# Editing a nanobody against a bacterial winged helix-turn-helix regulator

The starting design is a 122-residue nanobody that sits against helices and neighboring loops of a bacterial winged helix-turn-helix transcriptional regulator. Every structure and every verdict on binding here comes from computation, not measurement.

Target sequence: MSSRSLTLIDTPASRLDCSPQPRRVPLDVARAEHWAHLFALLADPVRLRLLSALCEAPEPVCACDLVQPLERSQPTVSHHLKVLTEAGMVSGERRGRWILYSSTHAGERAYALVQTLEPLALDR

Starting nanobody: QVQLVESGGGVVQAGGSLRLSCAASGSTSDFFRMAWYRQAPGNVRRLVAAIYPEGGVINYEDSVRGRFTISRDNAENTVSLQMNSLKPEDTAIYYCNVRESPSLNEPPLSSWGQGTQVTVSS

Predicted starting complex, target first:
């Protein structure tokens, strides 16, 4: 087999020419958009904290009980709960004058995913 | 419907170990999460550890990480909690919890055991 030691001789405009060999892109556009939307839902620290609280709570939680721990206003907490609800990550159920929130199966899987991505280093 | 029976609680000195076990029986779909919670006197019930069937994802409360190990046995439908290096702060009633998913659009069905006392003496 002969050695190919040629330095590419400068030719006009050839620097930009790529001889494409089409590469398979396994993740199609529709699935990529779906995954990107999921990550965008999780790319908010208030929503992550809300999701953690609802996933770990032993019982459904009133939004009012989350305002002080999150150090956010009630309208802000309600906004993020609405975003999570519309995405199917949490569920609200009316009990009298209150709405009680709980995680869904999808929400718990999202929270588990986030924990899988976090480093498992112990500080102590 | 689903019945959970915990075992393995007891009294142990600080630095000791205990293994809790929880057997689930009854009609069920797949449990998508099995977990241990604990409740110390005067406190709310809190998550200690959870294990998810897909991917083997495990969540631990920070205070038990590195000391406690949750595991499940799919054949016997059992979840266990190995508790090492026990501290007096681990004293609590420990509850087994399982969650079933009837559909993605509904809250999970949650079932609880009766609880088993763990007491760690200094």
């Amino acid at each position: 087999m002969s050695s190919r030691s040629l330095t590419l001789i400068d030719t006009p405009a050839s620097r930009l020419d790529c001889s494409p060999q089409p590469r398979r892109v396994p993740l199609d556009v529709a699935r990529a958009e779906h995954w990107a939307h999921l990550f965008a839902l999780l790319a908010d620290p208030v929503r992550l904290r809300l999701l953690s609280a609802l996933c770990e709570a032993p019982e459904p939680v009133c939004a009012c009980d989350l305002v002080q721990p999150l150090e956010r206003s009630q309208p802000t907490v309600s906004h993020h709960l609405k975003v999570l609800t519309e995405a199917g990550m949490v569920s609200g159920e009316r009990r009298g004058r209150w709405i009680l929130y709980s995680s869904t199966h999808a929400g718990e899987r999202a929270y588990a995913l986030v924990q899988t991505l976090e480093p498992l280093a112990l500080d102590r | 419907q689903v019945q959970l029976v915990e075992s393995g609680g007891g009294v142990v000195q600080a630095g000791g170990s205990l293994r809790l076990s929880c057997a689930a029986s009854g009609s069920t779909s797949d449990f998508f999460r099995m977990a241990w919670y604990r409740q110390a006197p005067g406190n709310v019930r809190r998550l200690v550890a959870a294990i998810y069937p897909e991917g083997g994802v495990i969540n631990y409360e920070d205070s038990v990480r590195g000391r406690f190990t949750i595991s499940r046995d799919n054949a016997e439908n059992t979840v266990s909690l190995q508790m090492n290096s026990l501290k007096p702060e681990d004293t609590a009633i420990y509850y087994c919890n399982v969650r079933e998913s009837p559909s993605l659009n509904e809250p999970p069905l949650s079932s609880w055991g009766q609880g088993t006392q763990v007491t760690v003496s200094s």

Numbering runs sequentially along each chain, without an antibody scheme. All three binding loops, the CDRs, take part. The nanobody's Arg33, Tyr52 and Arg99 converge on target Glu108, while its Glu54 pairs with target Arg109. CDR3 lies along target Thr104 to Ala106, and framework residues cover target Glu56 and Pro58.

Each variant edits the baseline, the best nanobody so far.

## Phe32 to Leu, Arg99 to Ser

Phe32 in CDR1 rests on target His105 and Glu108. Arg99 in CDR3 forms a salt bridge with that glutamate and hydrogen-bonds to the target backbone at Cys55 and Ala57. How do smaller side chains fare?

Result: Predicted binding is far weaker, with no reliable pose. Serine lacks arginine's reach and charge, a likely cause, though the edits are not separated.

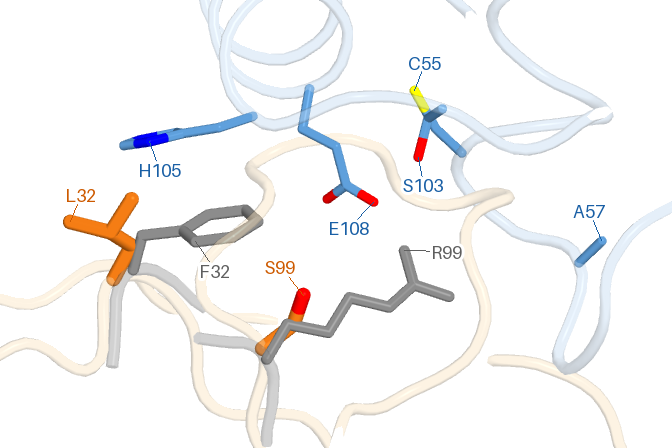
Arg99 to Ser and Phe32 to Leu are overlaid on the earlier pose, old side chains gray and new orange, with target Cys55, Ala57, His105 and Glu108 in blue. In every panel, a dashed line is a polar contact in that particular model; a bond that most other predictions lack is treated as absent in the text.

## Phe32 to Leu, Ser101 to Pro

Phe32 and CDR3's Ser101 both touch target His105, the serine through a hydrogen bond. What happens with leucine and proline?

Result: The complex becomes uncertain and predicted binding is much weaker. Proline may constrain this version of the loop unfavorably, but either edit could contribute.

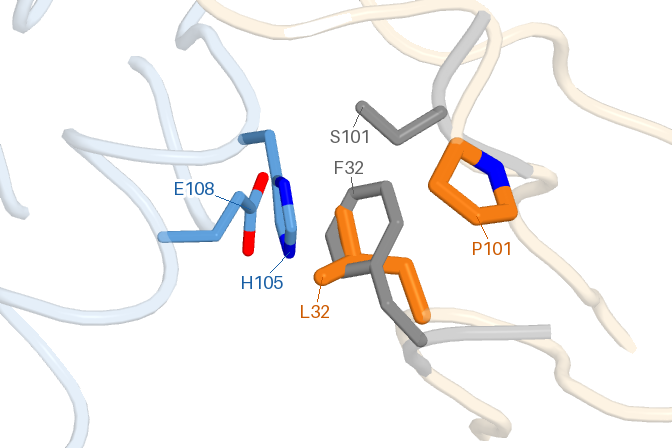
Phe32 to Leu and Ser101 to Pro appear beside target His105 and Glu108.

## Arg33 to Asp, Pro107 to Arg

Arg33 in CDR1 bonds to the target's Cys55 backbone and pairs with its Glu108. Pro107 in CDR3 leans on target Ser91. What does changing the charges do?

Result: It makes predicted binding far weaker and leaves no trustworthy placement. Aspartate may repel target Glu108, although losing the proline could also matter.

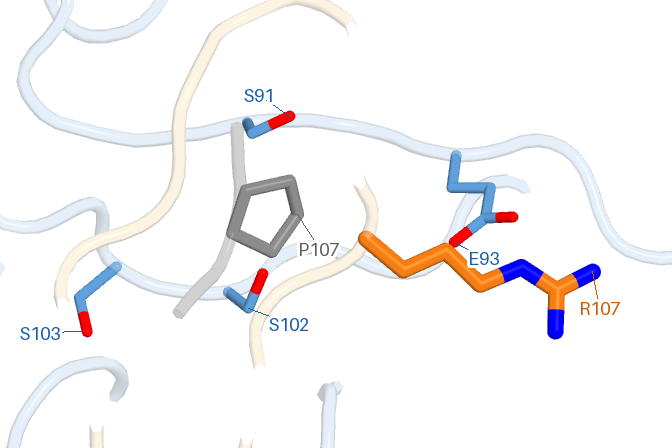
Pro107 to Arg is overlaid on the earlier pose near target Ser91, Glu93, Ser102 and Ser103.

## Phe32 to Ser, Arg33 to His

These CDR1 neighbors both meet target Glu108, one through packing and the other through charge. Can serine and histidine stand in?

Result: Much weaker binding is predicted, without a dependable pose. Serine offers little packing surface and histidine is mostly neutral, so both interactions plausibly suffer.

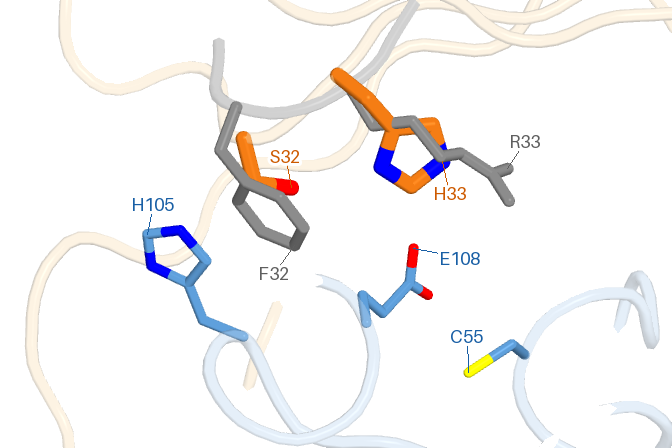
Phe32 to Ser and Arg33 to His are superimposed on the earlier pose with target Cys55, His105 and Glu108.

## Arg99 to Tyr, Leu104 to Met

Arg99 links target Glu108 to the target backbone, while CDR3's Leu104 lies against target His105 and Ala106. Do an aromatic ring and a flexible methionine suit these spots?

Result: Predicted binding is far weaker, and the placement is unresolved. Tyrosine cannot form the salt bridge, which may be the reason; methionine's share is unknown.

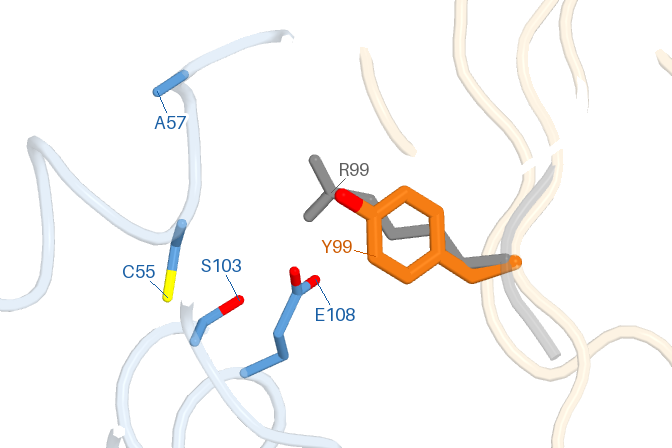
Arg99 to Tyr is laid onto the earlier pose among target Cys55, Ala57, Ser103 and Glu108.

## Phe32 to Leu, Gly55 to Leu

Phe32 contacts target His105 and Glu108, whereas Gly55 in CDR2 has no consistent partner. What does leucine do at each?

Result: Predicted binding is stronger, and both edits enter the baseline. Leu32 keeps the phenylalanine's contacts, and Leu55 reaches target Arg109. Added nonpolar contact with that helix is a plausible explanation, although Leu55 is not tested alone.

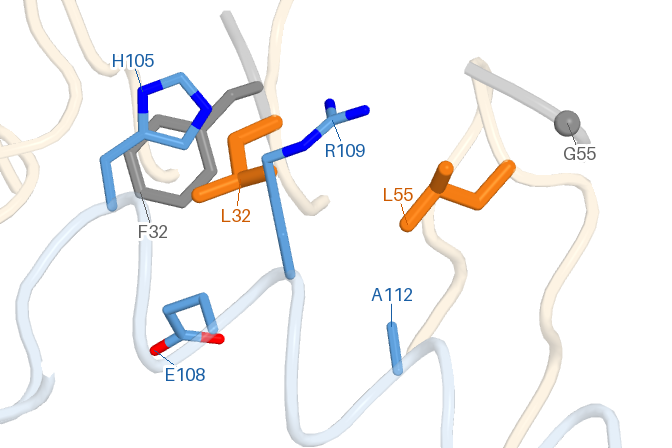
Phe32 to Leu and Gly55 to Leu are shown with target His105, Glu108, Arg109 and Ala112.

## Asn59 to Gln, Pro107 to His

Asn59 in CDR2 hydrogen-bonds to target Gln115, and Pro107 touches target Ser91. How do larger polar residues compare?

Result: The variant is weaker in predicted binding. Gln59 hydrogen-bonds to target Glu56, and His107 to target Ser102 and the Ser103 backbone. These bonds may not repay the cost of displacing water and ordering more flexible residues.

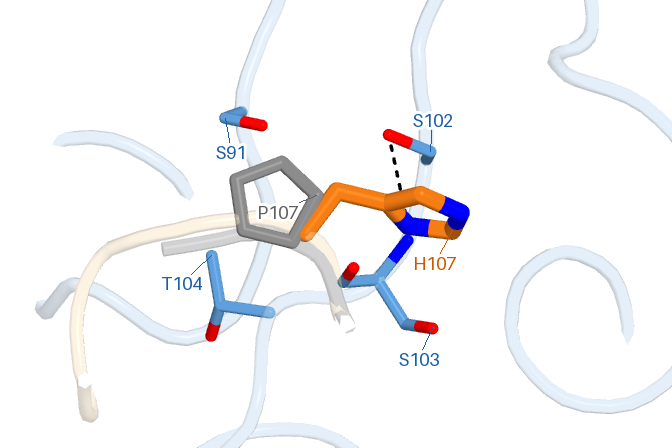
Pro107 to His appears with target Ser91, Ser102, Ser103 and Thr104.

## Leu55 to Asn, Glu106 to Tyr

Leu55 rests against target Arg109, and CDR3's Glu106 bonds backbone to backbone with target His105. What follows from an amide and a ring here?

Result: Weaker binding is predicted. Asn55 only grazes target Ala112, and Tyr106 scarcely meets target His105. Lost packing, the lost backbone bond or both could be responsible.

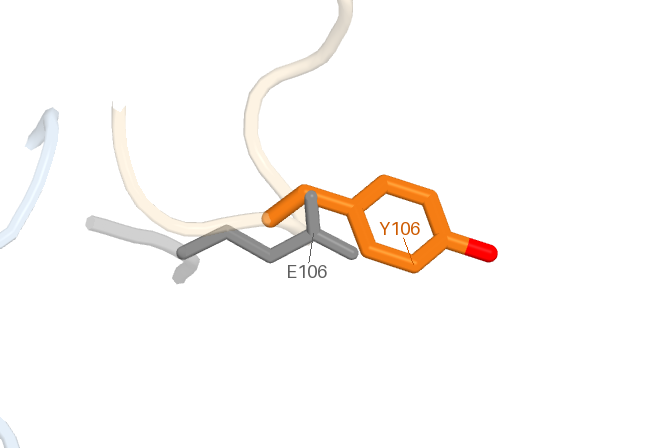
Glu106 to Tyr is shown with no target residue close enough to draw.

## Ser103 to Ala, Leu104 to Val

In CDR3, Ser103 brushes target His105. Leu104 contacts target His105 and Ala106, sharing a backbone hydrogen bond with the latter. Does trimming them matter?

Result: Predicted binding is about the same, so the baseline stays. Ala103 remains peripheral, while Val104 makes backbone bonds with both target residues and still touches the alanine. Backbone pairing may matter more here than exact side-chain size.

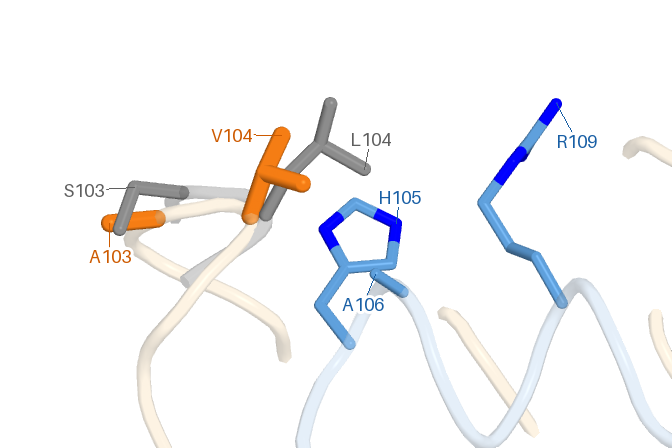
Leu104 to Val and Ser103 to Ala sit near target His105, Ala106 and Arg109.

## Leu32 to Asn, Asn105 to Thr

Leu32 lies against target His105 and Glu108, and CDR3's Asn105 skims target Thr104. How do similarly sized replacements behave?

Result: No convincing pose emerges, and predicted binding is far weaker. Together with the serine variant, this suggests position 32 needs a nonpolar side chain, though both tests include another edit.

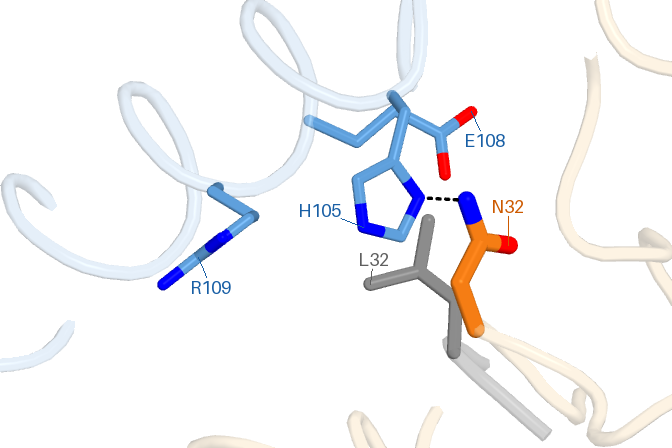
Leu32 to Asn is drawn with target His105, Glu108 and Arg109.

## Asn105 to Ser, Leu109 to Pro

Asn105 makes only glancing contact with target Thr104, and Leu109, also in CDR3, has no regular partner. What comes of editing this fringe?

Result: Stronger predicted binding makes this the baseline. Ser105 hardly touches target His105, and Pro109 has no lasting contact. Elsewhere, the nanobody's Tyr52 gains packing with target Glu108, and its Glu106 with target Thr104. Target His105 gains a bond to the nanobody's Glu100 backbone but loses side-chain contacts with its Ser101 and Leu104. The benefit may come indirectly, through loop shape.

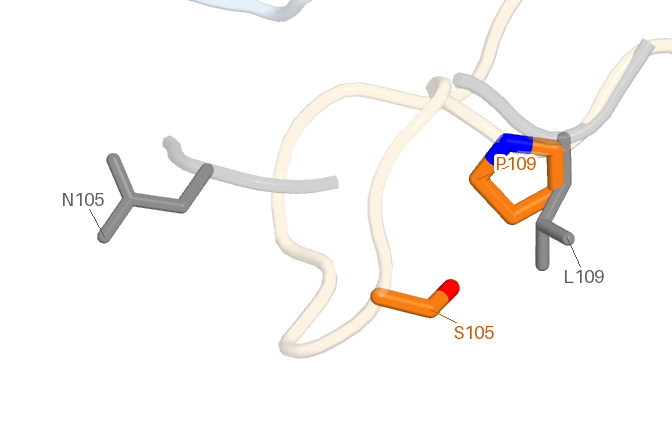
Asn105 to Ser and Leu109 to Pro are shown with the old binder laid onto the new pose and no target residue within drawing range.

## Ser101 to Phe, Ser103 to Leu

The nanobody's Ser101 now bonds to target His105 through its backbone, while its Ser103 just reaches the same residue. What does hydrophobic bulk do?

Result: Predicted binding becomes much weaker. Phe101 and Pro102 press against target His105, which loses its bonds to the nanobody's Glu100 and Glu106. The bulk seems to disturb a useful polar arrangement.

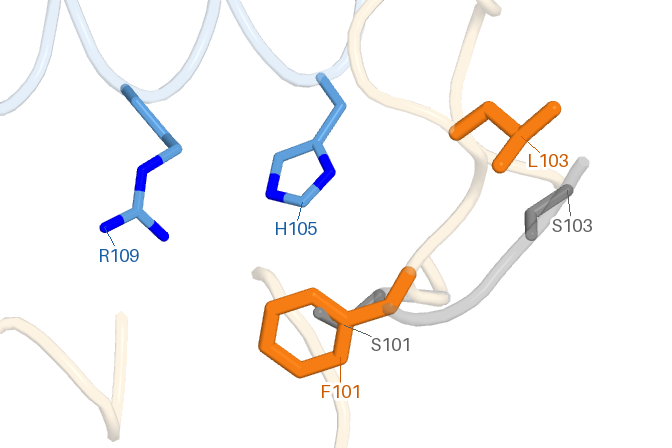
Ser101 to Phe and Ser103 to Leu appear near target His105 and Arg109.

## Ser101 to Pro, Pro102 to Thr

Ser101 offers its backbone to target His105, and neighboring Pro102 makes no persistent contact. What if the proline moves one place earlier?

Result: Binding is predicted to be stronger, and both edits are kept. Thr102 now supplies the backbone bond, with Pro101 barely involved. In CDR2, Leu55 gains target Ala112 and Thr116, Val57 shifts from target Thr116 to Gln115, and Asn59 loses its bond to that glutamine.

Pro101 fared poorly earlier, when Pro102 was still present. Its effect probably depends on the surrounding sequence, which differs at other positions too.

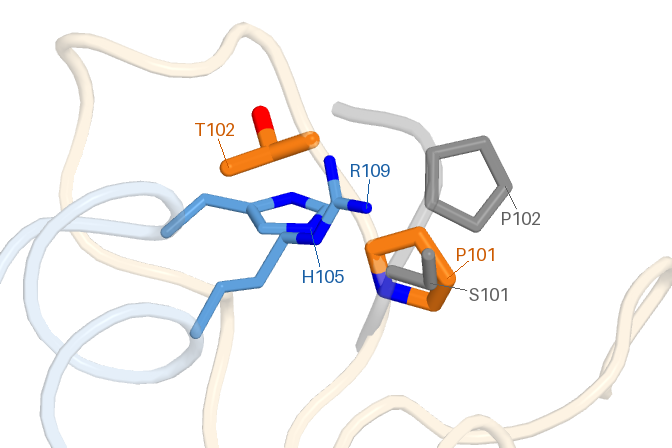
Ser101 to Pro and Pro102 to Thr are drawn beside target His105 and Arg109.

## Met34 to Leu, Ser110 to Glu

Neither Met34 in CDR1 nor Ser110 in CDR3 consistently touches the target. Does changing them register?

Result: Predicted binding is far weaker, with no reliable pose. The contacts do not explain this; altered internal support for the loops is one possibility.

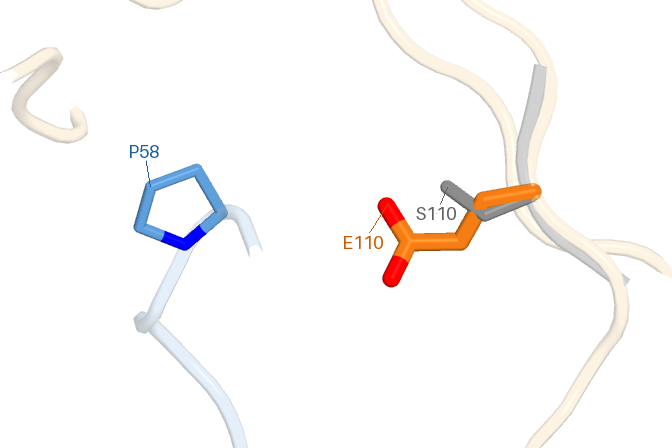
Ser110 to Glu is overlaid on the earlier pose near target Pro58.

## Ser103 to Gly, Ser105 to Gly

The nanobody's Ser103 lightly touches target His105, and its Ser105 grazes target Gly88 and Thr104. What happens without their side chains?

Result: Predicted binding is essentially unchanged, and the serines stay. The glycines keep the same faint contacts, suggesting that these side chains contribute little.

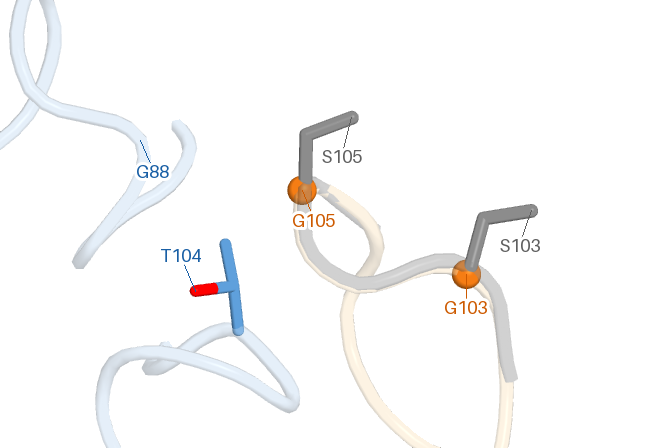
Ser105 to Gly and Ser103 to Gly appear with target Gly88 and Thr104.

## Arg33 to Met, Arg99 to Asp

Both arginines bond to the backbone of target Cys55, and Arg99 also engages target Ala57 and Glu108. How do a neutral residue and an acid fare?

Result: The pose is uncertain and predicted binding much weaker. Removing both positive charges while placing an acid near target Glu108 is the likely cause.

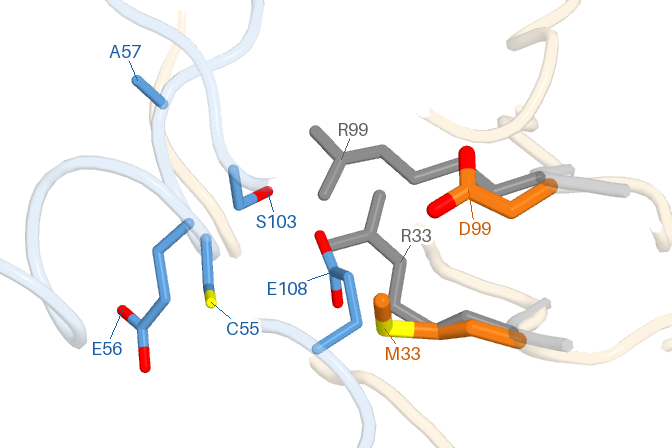
Arg99 to Asp and Arg33 to Met are laid onto the earlier pose by target Cys55, Glu56, Ala57 and Glu108.

## The final design

The best design carries Phe32 to Leu, Gly55 to Leu, Ser101 to Pro, Pro102 to Thr, Asn105 to Ser and Leu109 to Pro. Its predicted binding is far stronger than the starting design's, and its interface is modelled with confidence.

Final nanobody: QVQLVESGGGVVQAGGSLRLSCAASGSTSDFLRMAWYRQAPGNVRRLVAAIYPELGVINYEDSVRGRFTISRDNAENTVSLQMNSLKPEDTAIYYCNVREPTSLSEPPPSSWGQGTQVTVSS

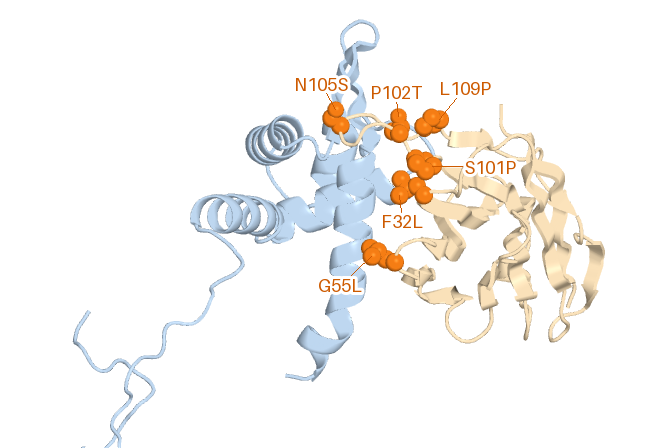
The whole final complex shows the target in pale blue, the nanobody in pale orange and the changed side chains as orange spheres.

## What this target wants from a binder

The predictions favor arginines at nanobody positions 33 and 99, where long, positive side chains can reach the target backbone around Cys55 and complement its Glu108. Every variant replacing either is far weaker in predicted binding, though none is a single edit. The nanobody's Tyr52 and Glu54 add polar contacts, and its framework Tyr37, Arg45, Leu47 and Trp112 cover target Glu56 and Pro58; these positions go untested.

Nonpolar side chains appear favored at position 32, where leucine or phenylalanine fits, and at 55, where leucine ends up against target Ala112, Leu113 and Thr116. In CDR3, the predictions favor a shape that presents the backbone of residues 102, 104 and 106 to the target's Thr104 to Ala106 stretch, here with prolines at 101 and 107 to 109. Small residues are tolerated at nanobody positions 103 and 105.

The paired edits argue against acids facing target Glu108, small polar residues at 32 or 55, and hydrophobic bulk at 101 and 103 together. They also caution against judging by contacts alone, since edits with almost no direct contact can move predicted binding in either direction.